# An antibody Fv against a Donghicola DUF6455 protein

The binder, an antibody Fv, covers a surface of the Donghicola DUF6455 domain-containing protein formed mainly by the N-terminal tail, the first helix, a central helix and the cysteine-containing stretch that follows it.

Target sequence: MSVSERYDHHAKLVANMADTLGVDLLERMQRGELDGEDLRQMVHKCTGCTSPCDCANWLDANAQGSEVAPSYCRNADTFEQMKG

Starting design: VH: EVKLHQSGAELVNPGASVKISCKAPGYKFTDDLSEWVKQRPGHGLEWIGEIFTDTGFANYNEKFKDKATFTADTSSNTAYMQLSSLTSDDSAVYYCAKDDFEYWGQGTTVTVSS VL: DIELTQSPSSMYASLGERVTITCKASQDIESFLNWFQQKPGKSPKTLIYHATKLGDGVPSRFSGSGSGQDYSLIISSLEFEDMGIYYCLQLMALPFTFGGGTKLELK

This is the structural model for those sequences.
């Protein structure tokens, strides 16, 4: 089974955003707080983005970390719930 | 060969609705994503939106959000697009596609009578 | 929205000729670009996906190149069956958008 290039790209964006925001997705999955369906839904939301170039640039600019996601991030609320 | 089968041509009255199906039996696609495209002479090709047939999650082109509604039958891997409140501007050939547009359906012609 | 500008809009070419069609994006689309062919009355047939990868069953005379904003479709030696309209499509950002097409006719 081949992997969609686009889907894989957005999966990487979700993972990089989590890292930048200090959210450990793997640990939450190990604790049962996040399952594979939840992660799939986050990637699906990310595929609806109209600003993925801006997202990639923001991630580069904030590689040291950030307290909040950019306002256009479709997973911003989800990440905020995970931090709190 | 991979074949996407769309439902047949439609001749409908203004104000009516139509529902187009797209099925790809016997092949495992990479992400179960189905795309929808409109083609009219003089307007080129326009992306309407997409649906993940396994979950029903959909992304719409803002231009078509009040025109098109996507649904899916996960068990049969069939995607549907309903077009509502039809006008002459909706007369077009509609295509489905899968695997990042690698595979296309045969097209469904919708003709809205005057 | 990301605009895709194809050049030329139409062209004539001879059998055996090398044909190049270009697609310029209004911003970096990171190789998220497909090329497809459409013959009159027929459905689209994807030739190239992700800028350079050959689609299933597509003759090797077709190839794609480019990155960033500038992409090309190349037919190394034109055959009669290659007549039709060629489109580019970007898959980088919603909404997905198409080029205006390039009509390829036999000289």
């Amino acid at each position: 089974m081949s992997v969609s290039e686009r889907y894989d790209h957005h999966a990487k964006l979700v993972a990089n955003m989590a890292d930048t925001l200090g959210v450990d997705l793997l640990e939450r999955m190990q604790r049962g707080e996040l399952d594979g369906e939840d992660l799939r839904q986050m990637v699906h939301k990310c595929t609806g983005c109209t600003s993925p170039c801006d997202c990639a640039n923001w991630l580069d600019a904030n590689a040291q970390g950030s307290e909040v996601a950019p306002s256009y991030c479709r997973n911003a609320d989800t990440f905020e719930q995970m931090k709190g | 060969e991979v074949k996407l089968h769309q439902s047949g041509a439609e001749l409908v009255n203004p104000g009516a609705s139509v529902k187009i199906s797209c099925k790809a039996p016997g092949y495992k696609f990479t992400d179960d994503l189905s795309e929808w495209v409109k083609q009219r002479p003089g307007h080129g090709l326009e992306w309407i939106g997409e649906i993940f047939t396994d979950t029903g999650f959909a992304n719409y082109n803002e231009k078509f959000k009040d025109k098109a509604t996507f649904t899916a039958d996960t068990s049969s891997n069939t995607a549907y697009m309903q077009l509502s409140s039809l006008t002459s501007d909706d007369s077009a050939v509609y295509y489905c596609a899968k695997d990042d547009f690698e595979y296309w359906g045969q097209g469904t012609t919708v003709t809205v009578s005057s | 929205d990301i605009e895709l500008t194809q050049s030329p809009s139409s062209m004539y070419a001879s059998l055996g000729e090398r044909v190049t069609i270009t697609c310029k994006a209004s911003q970096d689309i990171e190789s998220f670009l497909n090329w497809f062919q459409q013959k009159p009355g027929k459905s689209p047939k994807t030739l190239i996906y992700h800028a350079t990868k050959l689609g299933d069953g597509v003759p090797s005379r077709f190839s794609g190149s480019g990155s960033g904003q500038d992409y090309s479709l190349i037919i190394s030696s034109l055959e009669f069956e290659d007549m039709g309209i060629y489109y580019c499509l970007q898959l980088m950002a919603l909404p997905f958008t198409f080029g205006g097409g390039t009509k390829l006719e036999l000289k």

Numbering is sequential along each chain and follows no antibody scheme. All structures and outcomes are computed, not measured, with each effect judged by comparing predicted interfaces. Each round mutates the template, the best design so far.

## Round 1

The predicted outcome of heavy-chain D100E + light-chain M92Y is no real change in binding. In CDR-H3, the longer glutamate keeps the hydrogen bond to target S4 and reaches the backbone of target E5 and R6. In CDR-L3, tyrosine rests against target P52 and C53 as methionine does, adding a hydrogen bond to the C53 backbone. The extra contacts bring no net benefit, and the template stays.

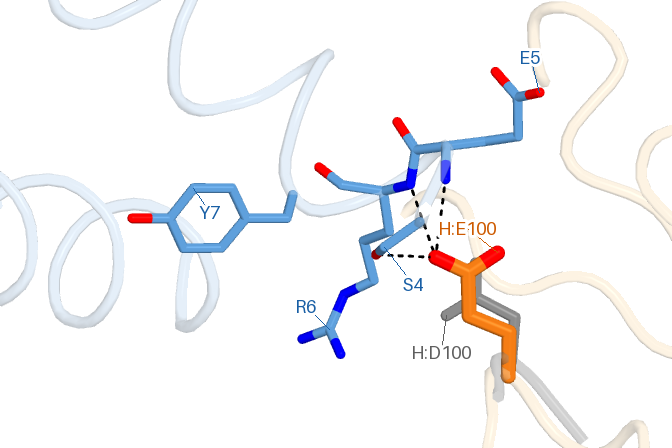
Heavy-chain D100E, with the old side chain in gray, the new one in orange and target S4, E5, R6 and Y7 in blue. Throughout, dashed lines are the polar contacts of just the one model drawn; the discussion ignores those that don't recur across predictions.

## Round 2

Against the template, heavy-chain E50Y + D54F with light-chain F32L + M92R is predicted to give a poorer binder. In the template's CDR-H2, E50 forms a salt bridge with target R6 and D54 grazes target R40 and H44. Light-chain F32, in CDR-L1, covers target E5, R6 and H9, while light-chain M92 meets target P52 and C53. The variant cannot be placed reliably and is dropped. Removing both an acid and an aromatic ring from around the target arginine may be the cost.

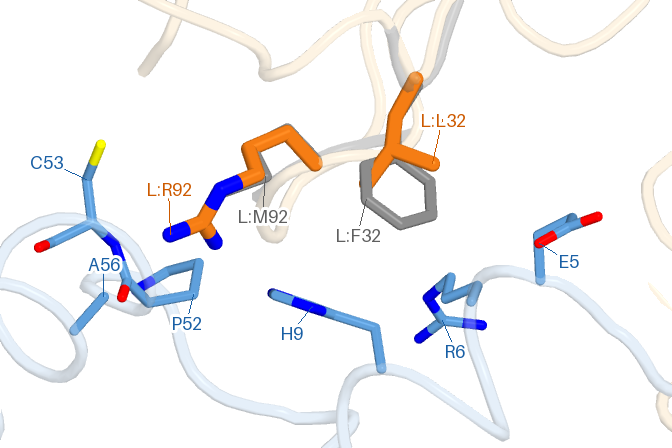
Light-chain F32L + M92R, laid onto the template's pose near target E5, R6, H9, P52 and C53.

## Round 3

Following heavy-chain T55N + light-chain L94A, the target is expected to be bound better than by the template. In CDR-H2, threonine leans on target H44, whereas asparagine hydrogen-bonds to target E37 and H44. In CDR-L3, alanine stays against target G48 and gains a backbone-to-backbone hydrogen bond with target C49, perhaps because a smaller side chain lets the loops approach.

Elsewhere, heavy-chain E35 gains a salt bridge with target R6, and heavy-chain D31 loses its hydrogen bond to target S4. Both mutations enter the template, with neither credited alone.

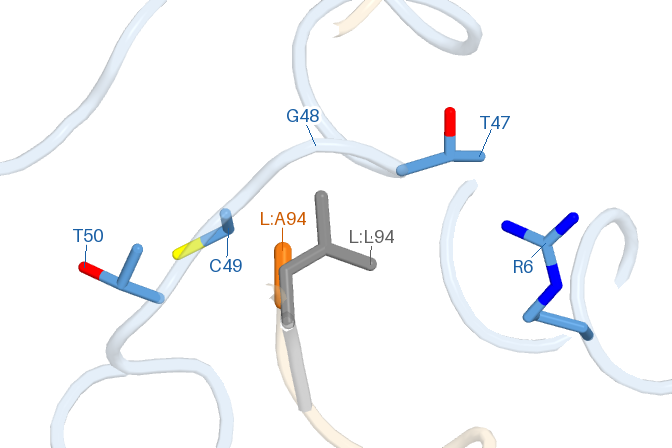
Light-chain L94A beside target T47, G48, C49 and T50.

## Round 4

Following heavy-chain E50K + N59S with light-chain E30I + F96D, the modelled complex shows severely impaired binding. In the template, heavy-chain E50 and light-chain F96 (CDR-L3) both engage target R6. Heavy-chain N59 (CDR-H2) hydrogen-bonds to target H44, T47 and R74, and light-chain E30 (CDR-L1) only brushes target H9. The new contacts are uncertain, but a lysine in place of the arginine's acidic partner plausibly turns attraction into repulsion. None of the mutations is kept.

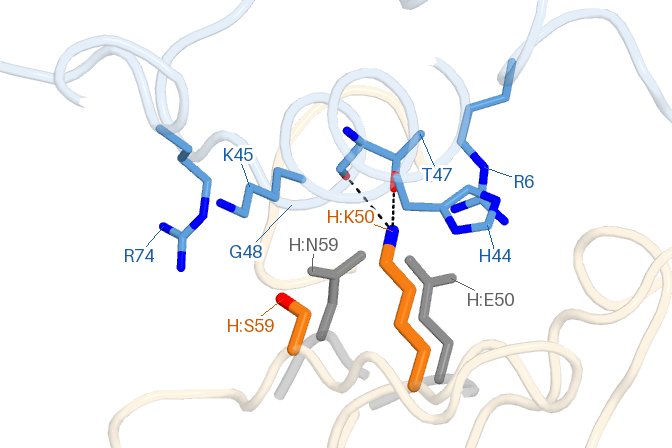
Heavy-chain N59S + E50K with target R6, H44, T47 and R74.

## Round 5

The computed outcome of heavy-chain N55H + light-chain A94R is a large loss of binding. The mutations replace the asparagine bonded to target E37 and H44 and the alanine set against target G48 and C49. No dependable pose emerges. Arginine may be too bulky where the backbones meet, though the histidine could also contribute. The template stands.

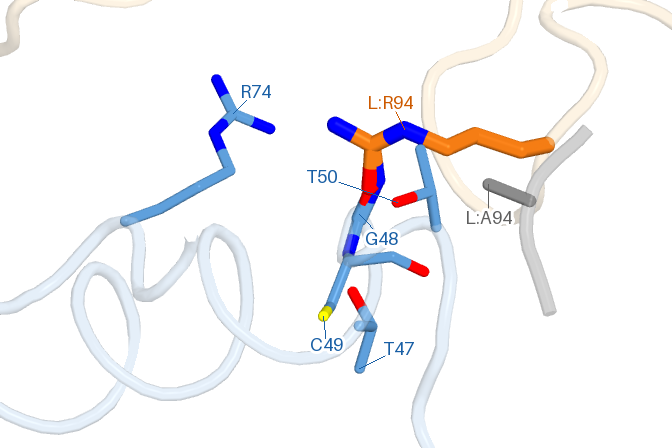
Light-chain A94R near target G48, C49, T50 and R74.

## Round 6

Heavy-chain E50F + F52K with light-chain A93I is predicted to leave a far poorer binder than the template. The original side chains supply, respectively, a salt bridge to target R6, a CDR-H2 ring against target H44 and a small CDR-L3 contact with target P52. The variant's placement is too uncertain to read, and it is discarded. Replacing heavy-chain E50 again accompanies a loss, although never as the only change.

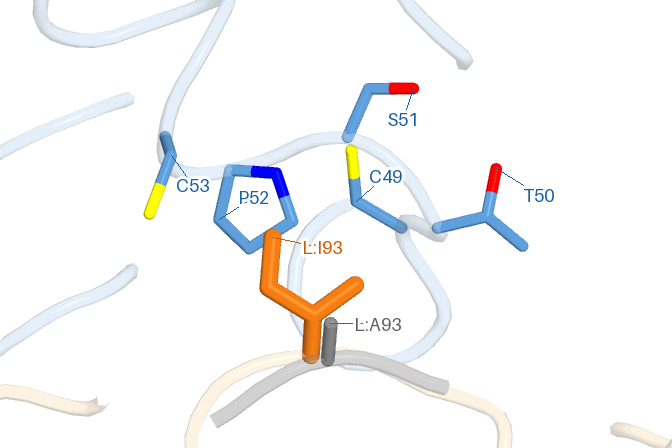
Light-chain A93I, laid onto the template's pose beside target T50, S51, P52 and C53.

## Round 7

With heavy-chain D31K + light-chain M92Y, the target is predicted to be bound better than by the template. In CDR-H1, an aspartate that hardly reaches target S4 becomes a lysine lying against target Y7. The light-chain tyrosine again keeps the packing on target P52 and C53 and bonds to the C53 backbone. Since M92Y is also part of the neutral pair in round 1, the Y7 contact is a tempting explanation, but the backgrounds differ. Both mutations are carried forward.

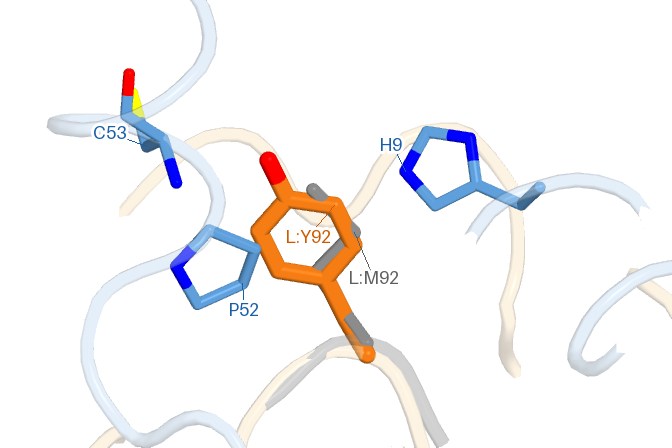
Light-chain M92Y with target H9, P52 and C53.

## Round 8

After heavy-chain F52N + N55T with light-chain Q27V, the complex shows greatly impaired binding in the prediction. Heavy-chain F52 lies across target H44 and T47, while asparagine contacts and hydrogen-bonds to H44 alone. Heavy-chain 55 is by now marginal, before and after mutation, and light-chain 27 (CDR-L1) loses only a faint touch on target C53. The missing aromatic surface is therefore the likeliest cause. The template is retained.

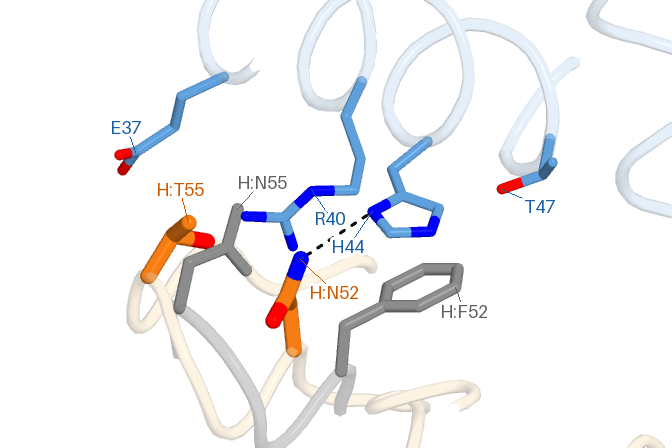
Heavy-chain F52N + N55T facing target E37, R40, H44 and T47.

## Round 9

The predicted outcome of heavy-chain N55E with light-chain L91Y + A94V is a gain in binding. Where asparagine skims target H44, glutamate packs against it and forms a salt bridge with target R40, despite the like charge of target E37 nearby. In CDR-L3, Y91 takes over leucine's contact with target R6. Light-chain V94 keeps the backbone bond to target C49 and extends its packing from target G48 to T50. All three join the template, even though the salt bridge from heavy-chain E35 lapses.

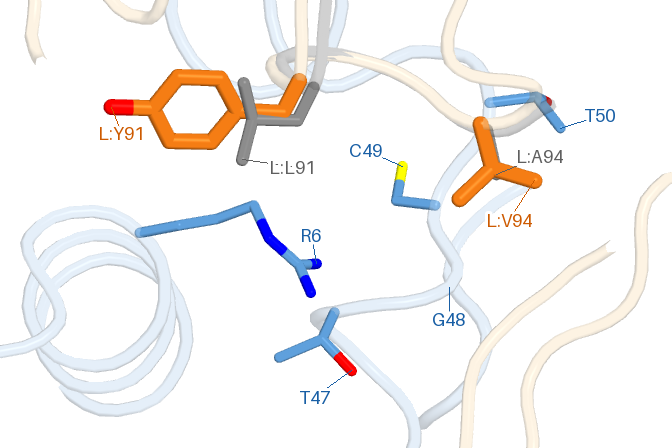
Light-chain A94V + L91Y with target R6, G48, C49 and T50.

## Round 10

Against the template, heavy-chain E55N + F57Y with light-chain Y92F + A93N is predicted to make a much poorer binder. Heavy-chain 55 trades its salt bridge for hydrogen bonds to target E37 and H44. Heavy-chain 57 (CDR-H2) stays on target H44 and adds a bond to target R74. Light-chain 92 loses its hydroxyl and its bond to target C53, while light-chain N93 stays on target P52 and bonds to the target T50 backbone.

These contacts do not readily explain so large a loss, though new polar groups may cost more to strip of water than their bonds repay. Nothing is kept.

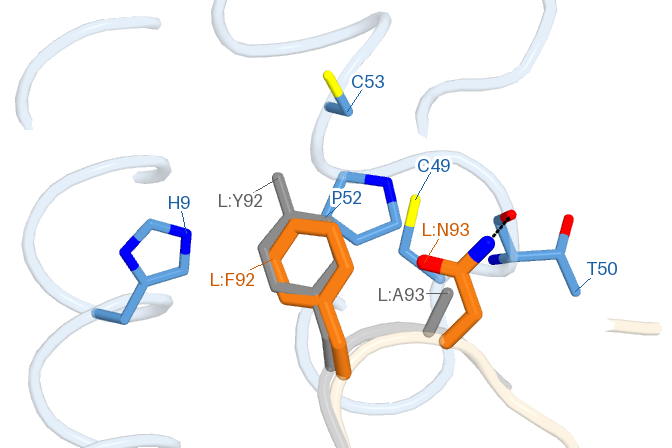
Light-chain Y92F + A93N near target H9, T50, P52 and C53.

## Round 11

Following heavy-chain K31V + D100E with light-chain K53R, the target is expected to be bound about as well as by the template. Valine preserves the contact with target Y7 and adds target S4. Glutamate again reaches the backbone of target E5 and R6, and in CDR-L2 arginine maintains lysine's salt bridge with target E5. Each replacement seems to do its predecessor's job, and the template is unchanged.

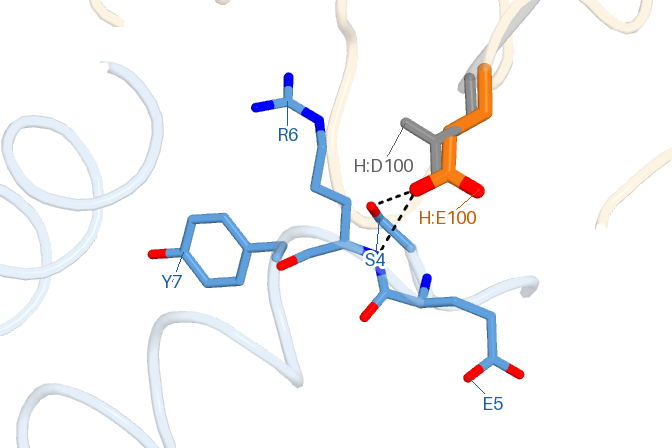
Heavy-chain D100E beside target S4, E5, R6 and Y7.

## Round 12

Following light-chain E30Y + Y91W + V94L + F96L, the modelled complex shows impaired binding. The new tyrosine reaches target C53, and tryptophan spreads from target R6 onto E5. However, light-chain L94 lacks the backbone bond to target C49, as in the starting design, and light-chain L96 scarcely meets target R6, which phenylalanine packs against. These losses appear to outweigh the added aromatic contacts, and the variant is set aside.

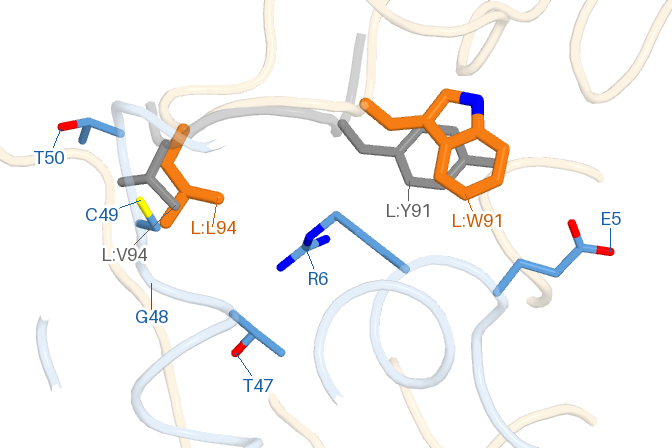
Light-chain V94L + Y91W with target E5, R6, G48, C49 and T50.

## Round 13

The computed result of heavy-chain N59I + E102S with light-chain Y49R is a large loss of binding. Isoleucine touches target G48 but cannot make asparagine's hydrogen bond to target T47. In CDR-H3, serine gives up glutamate's bond to target S2. Light-chain 49, in the framework, has no stable target contact either way. The lost hydrogen bonds may account for the result, though an indirect framework effect is possible. The template stays.

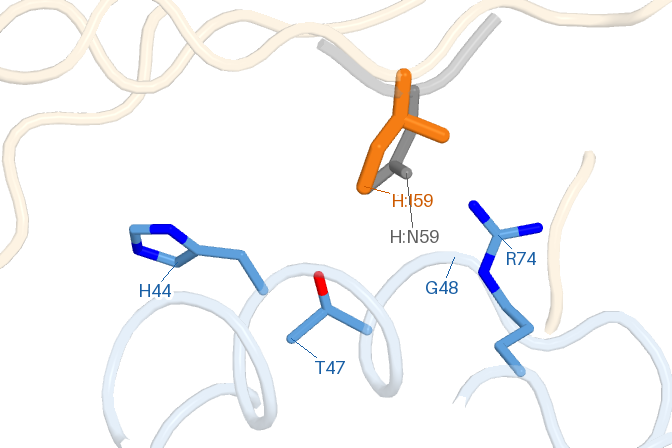
Heavy-chain N59I among target H44, T47, G48 and R74.

## Round 14

Heavy-chain K31V + L33I with light-chain E30S + K53R is predicted to give a better binder than the template. Valine keeps the packing on target Y7, and arginine keeps the salt bridge to target E5. Heavy-chain 33 (CDR-H1) remains at the fringe of target R6, and light-chain 30 withdraws from slight contact with target H9 and A56.

Heavy-chain E35 regains its salt bridge with target R6, while light-chain Y92 loses its bond to target C53. The direct contacts offer no clear reason for the gain. All four mutations are adopted.

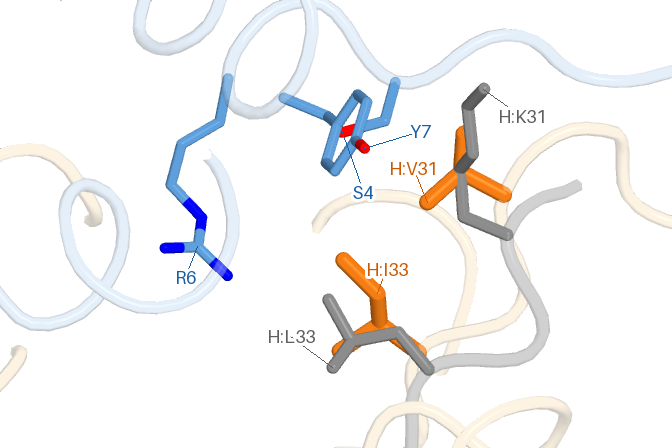
Heavy-chain K31V + L33I near target S4, R6 and Y7.

## Round 15

After heavy-chain E55T + light-chain R53K, predicted binding is about equal to the template's. Threonine rests on target R40 and H44, giving up both the salt bridge and the charge conflict with target E37. Heavy-chain D54 now pairs with target R40, which may compensate. Lysine bridges to target E5 just as arginine does. Neither mutation is taken up.

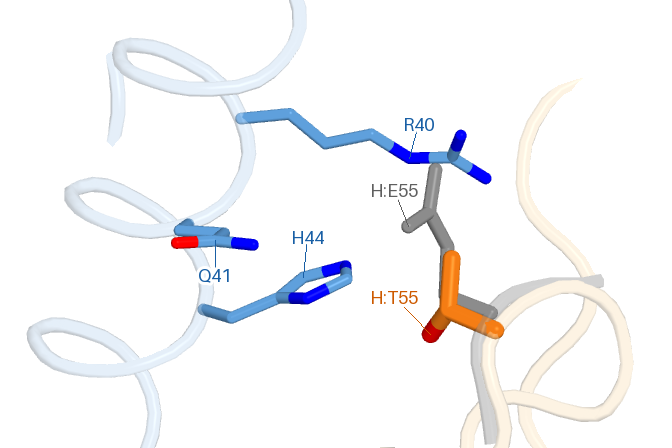
Heavy-chain E55T facing target R40, Q41 and H44.

## The final design

The best design is the round 14 template, predicted to bind far better than the start, with moderate confidence in the modelled interface. Relative to the start, it carries heavy-chain D31V + L33I + T55E and light-chain E30S + K53R + L91Y + M92Y + L94V.

Final sequence: VH: EVKLHQSGAELVNPGASVKISCKAPGYKFTVDISEWVKQRPGHGLEWIGEIFTDEGFANYNEKFKDKATFTADTSSNTAYMQLSSLTSDDSAVYYCAKDDFEYWGQGTTVTVSS VL: DIELTQSPSSMYASLGERVTITCKASQDISSFLNWFQQKPGKSPKTLIYHATRLGDGVPSRFSGSGSGQDYSLIISSLEFEDMGIYYCLQYYAVPFTFGGGTKLELK

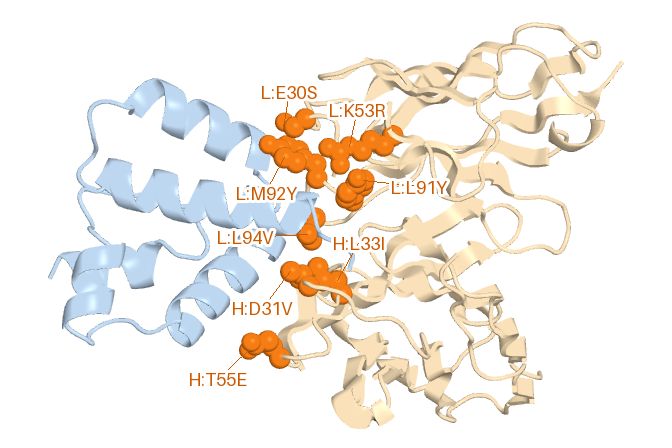
The final complex, with the target in pale blue, the binder in pale orange and side chains that differ from the start as orange spheres.

## What this target wants from a binder

Because mutations always come in groups, preferences at single positions are inferences. The predictions favor surrounding target R6 with acids at heavy-chain 35 and 50 and aromatic rings at light-chain 32, 91 and 96. Nearby, target S4 accepts either acid at heavy-chain 100, target E5 takes lysine or arginine at light-chain 53, and target Y7 suits aliphatic packing from heavy-chain 31.

Along the central helix, they favor phenylalanines at heavy-chain 52 and 57 against target H44, and asparagine at heavy-chain 59 to bond with target T47. Heavy-chain 55 accommodates glutamate or threonine. Against the cysteine-containing stretch, they favor tyrosine at light-chain 92, alanine at 93, and alanine or valine at 94, small enough for the backbones to pair.

The changes to avoid are replacing the acid at heavy-chain 50, removing the rings around target R6 and H44, and putting a long side chain at light-chain 94. Extra hydrogen bonds alone do not reliably improve predicted binding.